The target is ribosomal-protein-alanine N-acetyltransferase, a bacterial enzyme. The site addressed here spans a helix, neighbouring strands and surrounding loops, and mixes aromatic side chains with polar and charged ones. The binder is a nanobody of 117 residues, numbered sequentially rather than by an antibody scheme. Every structure and binding outcome below is computed, and none has been measured.

Target sequence: MAFPGELLHNVEIRKMVMADVPVVTALDRAEDPDPWTENIFRHELQLPMSHTLLAFGKREQGDRIAGFITFWMAADEVQLHKIVVSWPVRRRGVARKLFQAMTDQALARNLSRATLEVRRTNEAAVKLYETFGYRVTAVRKGYYDETGEDALIMSAELRPAAKPF

Starting nanobody sequence: QVQLQESGGGLVQPGGSLRLSCAASGSVSSILIMGWYRQAPGKQRELVAAIRRDLSAGYADSVKGRFTISRDNAKNTVYLQMNSLKPEDTAVYYCTAFLKGSSNQYWGQGTQVTVSS

The predicted pose of the binder on its target:
Amino acid sequence: MAFPGELLHNVEIRKMVMADVPVVTALDRAEDPDPWTENIFRHELQLPMSHTLLAFGKREQGDRIAGFITFWMAADEVQLHKIVVSWPVRRRGVARKLFQAMTDQALARNLSRATLEVRRTNEAAVKLYETFGYRVTAVRKGYYDETGEDALIMSAELRPAAKPF
Amino acid sequence: QVQLQESGGGLVQPGGSLRLSCAASGSVSSILIMGWYRQAPGKQRELVAAIRRDLSAGYADSVKGRFTISRDNAKNTVYLQMNSLKPEDTAVYYCTAFLKGSSNQYWGQGTQVTVSS
């Protein structure tokens, strides 16, 4: 059953824990053309630079996963590695909420740069990232193994404009 | 399929340095993450450092500031520079790789690092 209701007011974000691995893996397999295995998600949880946040719709009968985002924060950079939103709740702001949560964590750590790779043909994601100040900085030919599709490398400066004071 | 070959282990005094190398061969274009784990006698294998194809790197707390992982994508080789070595760093160090789309985690045979006077 899809998550009913408006964007954002029925969705909460929290950190992934090991008990979430089966449901995250199942969502990834269902929604991403190039899914990760359970072992990859377990390994990410053991890496101190790796962070995965889940979005849940709240319900009396138990929360339902709406999406997740996996990113690394290391050195002076945040790097998005995967973002997945359940098909029934796409276009309801879950992806934006997850992306904003990643960005907020990067800003709280004073990281100055952000990067990601996105399928050239994923116009909706490209437009979303452009609203966060990302720009295409490179193209990697044949990056996505399953389709042979090219990736756009998009980057942003994260810091608010420095105060001249 | 990926084969991993470690080198660079040995005996070193406390405060010394070593550089480990791990060369990958086989289906190297599908490697998502490479890393180093270590196992001391009687202990569980533990993460040391990991690095992705785009060179994003991270470390266990016990080695931050002393160890540096790096990766040469042209040579399909990952390195671990270990500085300020302590006796508690003594272990067999294993190179590992995770491939995109595979449930297998690949391991090298390990290289011994011994920190002792």

In the starting model, CDR2 faces the target's strands, with binder R52 against W72 and H81, and binder D54 and S56 bonded to Q79. On the target's helix, I40 meets binder L32, H43 meets binder Y37 and F98, and N39 meets binder S103. Each candidate is compared with the parent sequence, meaning the best design at that point.

## S56T

Here S56T is examined. Predicted binding to the target is diminished by it. In the parent sequence, this CDR2 serine forms a hydrogen bond with target Q79. Threonine keeps the hydroxyl but adds a methyl branch, which may be hard to fit beside the strands. The candidate cannot be placed reliably on the target, so this explanation is tentative. S56 is retained.

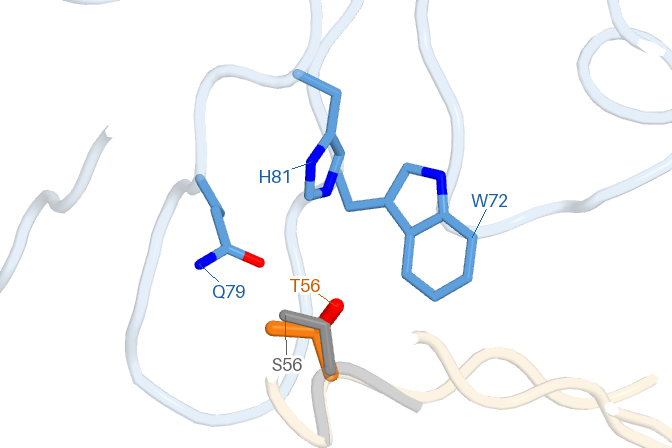
S56T overlaid on the parent's pose near target W72, Q79 and H81, with the old side chain gray, the new one orange and target residues blue. Each close-up shows one of several predicted models, with close polar atoms joined by dashes; the text counts only contacts that most of the models share.

## R52H

The computed outcome of R52H for engagement of the target is an improvement. The CDR2 arginine lies against target W72 and H81, with a hydrogen bond to H81 and a salt bridge to E44. Histidine gives up these polar links but keeps the packing, while binder D54 and S56 gain hydrogen bonds to H81. A compact ring may suit this aromatic patch and let its neighbours approach. R52H enters the parent sequence.

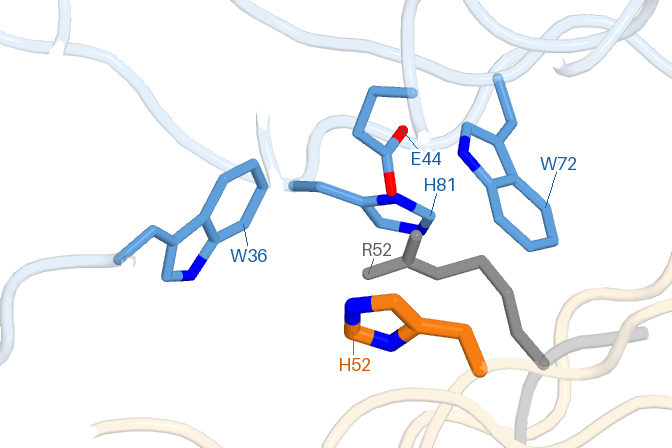
R52H with target W36, E44, W72 and H81.

## L55W

A change is made to the binder: L55W. The predicted outcome for binding is a decline. The CDR2 leucine has no persistent contact with the target, and tryptophan only grazes target R140. The large ring apparently finds too little surface to repay its bulk, though the contacts show no specific penalty. Leucine stays.

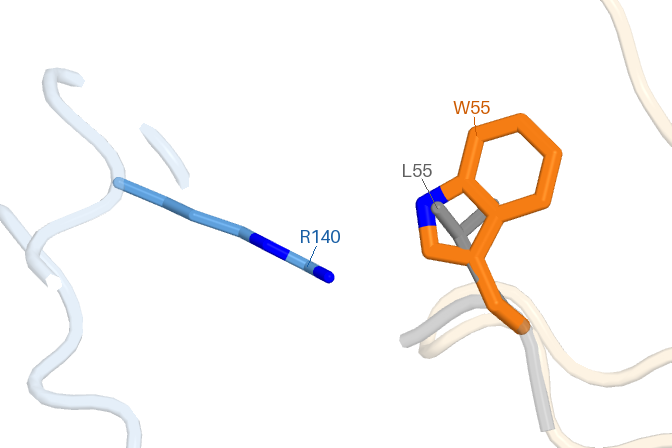
L55W with target R140.

## S29Y

For the S29Y candidate, modelled affinity relative to the parent sequence stays about level. In CDR1, serine makes only glancing contact with target D145, whereas tyrosine rests against it. An aromatic ring probably gains little from lying on a carboxylate that favors water. The mutation is not carried forward.

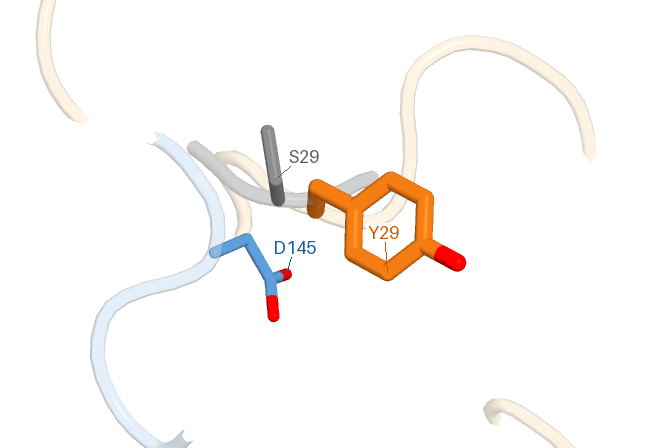
S29Y with target D145.

## F98Y

Here F98Y is examined, and predicted binding is greatly diminished by it. The CDR3 phenylalanine sits against H43 of the target's helix. Tyrosine adds only a hydroxyl, yet no dependable bound arrangement emerges for it. One possibility is that the hydroxyl has neither room nor a hydrogen-bonding partner there. F98 is kept.

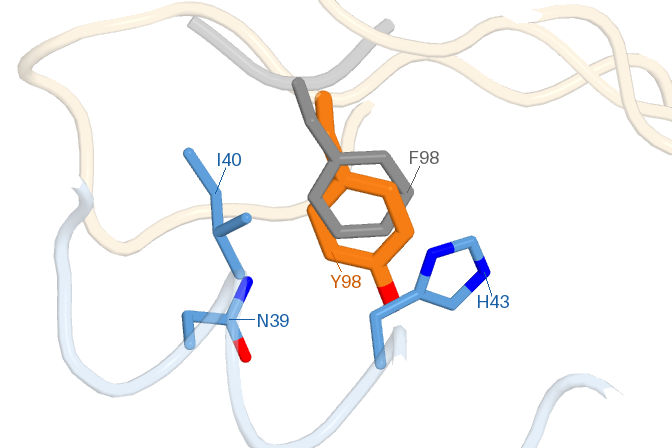
F98Y with target N39, I40 and H43.

## A57T

The expected outcome of A57T for engagement of the target is a large loss. This CDR2 alanine lies just within reach of target W72 and A74. The threonine candidate has no trustworthy placement, so its contacts cannot be compared. Alanine's light contact may conceal a tight space that excludes a branched side chain. The parent sequence keeps A57.

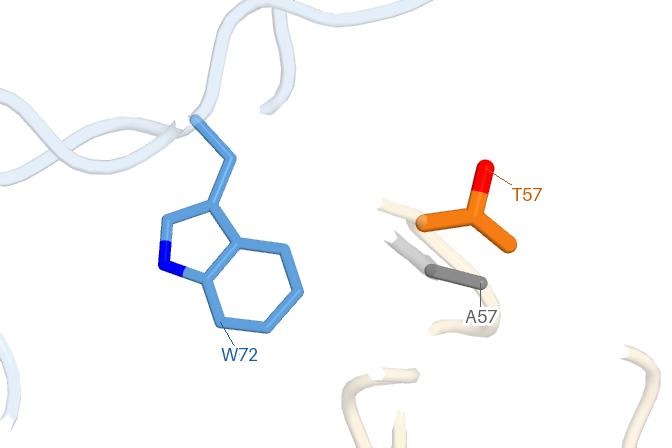
A57T with target W72.

## S103E

The binder receives the mutation S103E, and the computed outcome for binding is an improvement. The CDR3 serine bonds to target N39 through its backbone. Glutamate preserves that bond, lies against target T37 and adds hydrogen bonds to the backbone of target E38 and N39. These residues begin a helix, where free amide groups commonly welcome a carboxylate, which may explain the gain. S103E is carried forward.

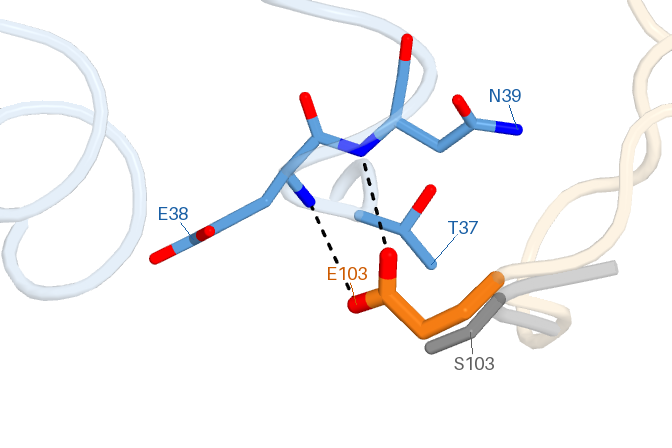
S103E with target T37, E38 and N39.

## Q105T

For the Q105T candidate, predicted affinity relative to the parent sequence rises. The CDR3 glutamine only brushes target N39, whereas the shorter threonine forms a hydrogen bond with it. Binder E103 also gains packing against target E38 and a salt bridge to target R42, while losing its own backbone's bond to N39, and binder F98 loses contact with target I40. The benefit may therefore come from both the new bond and a resettling of the loop. Q105T joins the parent sequence.

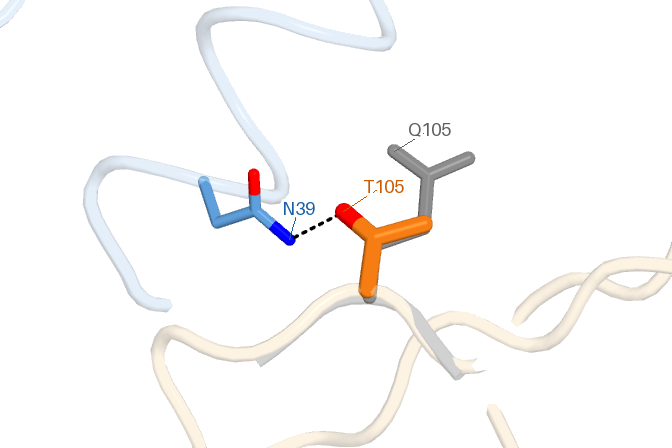
Q105T with target N39.

## E103I

Here E103I is examined. Modelled binding is sharply diminished by it. Glutamate now lies against target T37 and E38, bonds to the backbone of E38 and N39, and pairs with R42. Isoleucine has no polar group to offer and scarcely reaches T37 and N39. This suggests that the start of the helix needs a polar partner that hydrophobic bulk cannot replace. E103 remains.

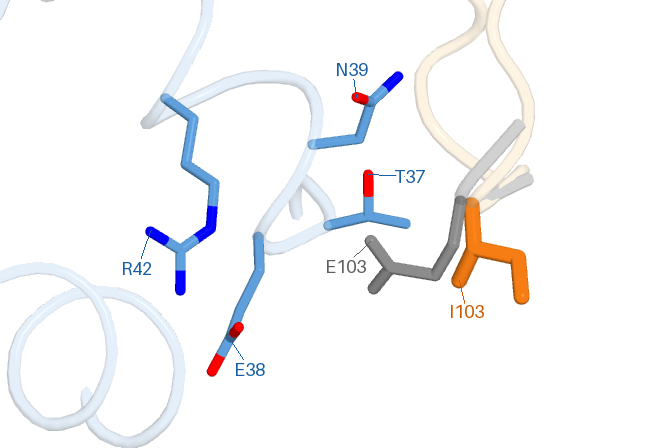
E103I with target T37, E38, N39 and R42.

## S102E

The predicted outcome of S102E for engagement of the target is a loss. Either residue at this CDR3 position bonds to target T37 through its backbone, so the carboxylate adds no contact of its own. Elsewhere, the backbones of binder D54 and E103 gain bonds to target R140 and N39, respectively, while binder A50 loses its packing on target L47. These mixed shifts do not clearly explain the decline. S102 is retained.

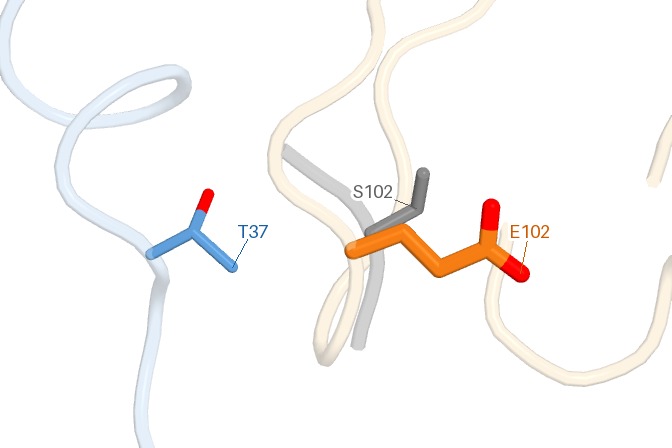
S102E with target T37.

## D54S

A change is made in CDR2: D54S. The modelled outcome for binding is an improvement. Aspartate forms hydrogen bonds with target Q79 and H81, but holds its negative charge close to target E117. Serine still lies against Q79 and bonds to H81, and its backbone now bonds to target R140. Relief of charge repulsion plausibly outweighs the loss of the bond to Q79 and of that between binder S56 and H81. D54S is adopted.

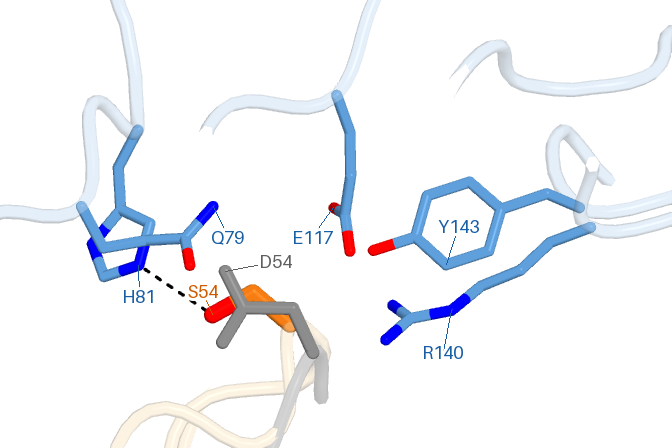
D54S with target Q79, H81, E117, R140 and Y143.

## I33V

For the I33V candidate, expected affinity relative to the parent sequence falls. The CDR1 isoleucine rests on target W72. Valine, a carbon shorter, loses that contact and only skims target H43 and E44. The extra reach of isoleucine seems necessary to cover the tryptophan ring, and I33 stays.

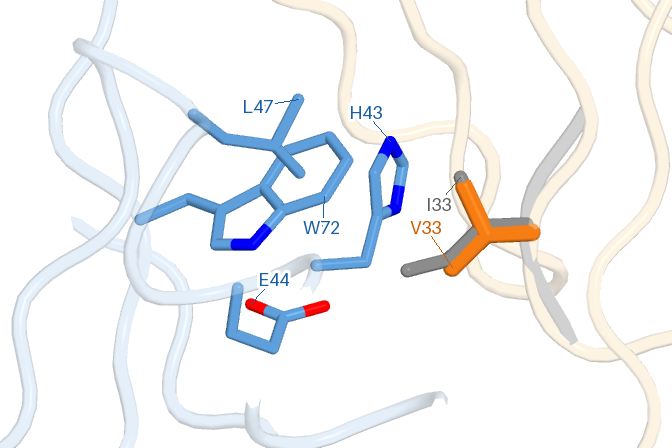
I33V with target H43, E44, L47 and W72.

## E103T

Here E103T is examined, and computed binding is diminished by it. Threonine makes only faint contact with target N39, giving up glutamate's packing, its bonds to the helix backbone and its salt bridge to target R42. Taken with E103I, this suggests that a short branched residue falls short even when polar, and that reach and charge probably both matter. Glutamate is kept.

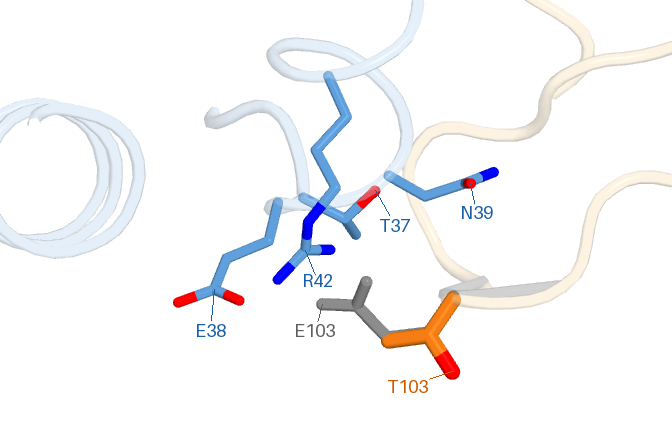
E103T with target T37, E38, N39 and R42.

## R53E

The predicted outcome of R53E for engagement of the target is essentially no change. The CDR2 arginine forms a salt bridge with target D34, and both packs against and bonds to target Y143. Glutamate loses these contacts and sits near the like charges of target D34 and D145. Meanwhile, binder S30 gains a bond to D145, the backbone of binder E103 regains its bond to target N39, and that of binder S102 loses its bond to target T37. The gains may compensate, but the contacts do not fully explain why charge reversal is tolerated. R53 remains.

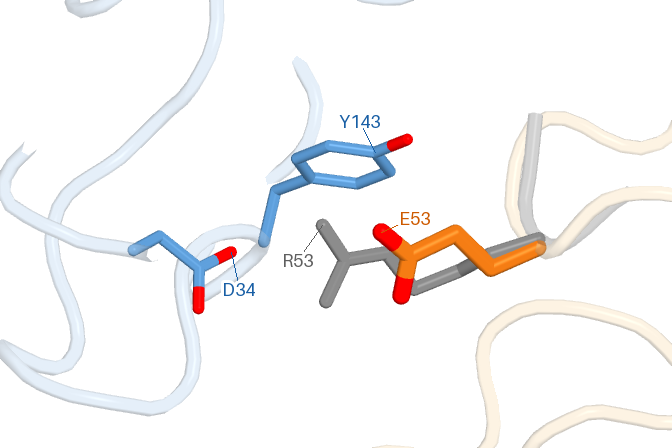
R53E with target D34 and Y143.

## G101H

The binder receives the mutation G101H, and the computed outcome for binding is a decline. The CDR3 glycine hardly meets target T37, whereas histidine forms hydrogen bonds with target D34 and E146. Binder I33, S56 and K100 also gain contacts with target H43, Q79 and T37, respectively, while binder F98 loses its packing on target N39. The added contacts do not account for the result; glycine may allow a loop shape that histidine strains. G101 is retained.

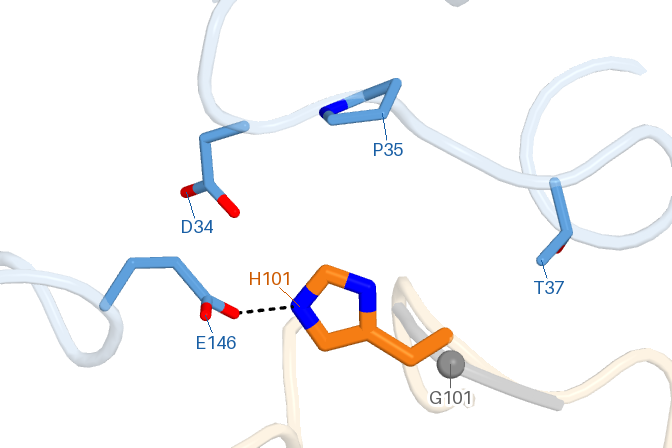
G101H with target D34, P35, T37 and E146.

## L32M

For the L32M candidate, predicted affinity relative to the parent sequence falls. Both residues at this CDR1 position lie against target W36 and I40. With methionine, binder I33 gains packing on target H43, but binder S54 loses its bond to target H81. That loss, or the cost of ordering a more flexible side chain, may be responsible. L32 stays.

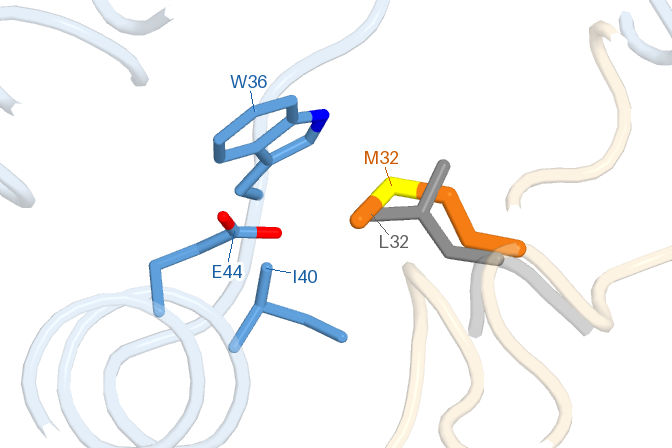
L32M with target W36, I40 and E44.

## The resulting design

The best design overall carries R52H+D54S+S103E+Q105T. It is predicted to bind far better than the starting nanobody, and its interface is modelled with confidence.

Final nanobody sequence: QVQLQESGGGLVQPGGSLRLSCAASGSVSSILIMGWYRQAPGKQRELVAAIHRSLSAGYADSVKGRFTISRDNAKNTVYLQMNSLKPEDTAVYYCTAFLKGSENTYWGQGTQVTVSS

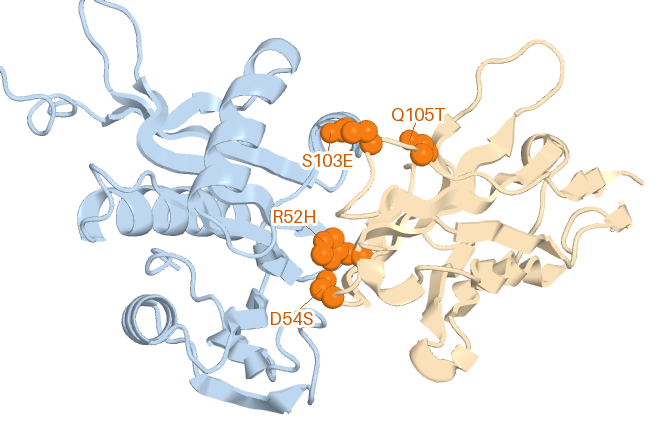
The whole final complex, with the target pale blue, the binder pale orange and side chains that differ from the start as orange spheres.

At the start of the target's helix, the predictions favor specific polar partners in CDR3. Glutamate at binder position 103 reaches the backbone of target E38 and N39 and the charge of R42, while threonine at 105 bonds to N39. On the strands, they favor compact CDR2 residues: histidine at 52 against target W72 and H81, and a neutral serine at 54, where aspartate sits close to target E117.

Hydrophobic packing completes the modelled interface, with binder L32 on target W36 and I40, binder I33 on target W72, and binder F98 on target N39 and H43. Even the close substitutes tried at these positions weaken predicted binding. Binder Y37, L47 and K100 also contact the target but are untested, and the salt bridge from binder R53 appears dispensable.

The predictions argue against threonine at binder positions 56 and 57, tryptophan at 55, histidine at 101, glutamate at 102, and isoleucine or threonine at 103. Overall, they favor a binder that preserves its close hydrophobic fit, keeps its small interface residues small, and places negative charge at the start of the helix and away from target E117.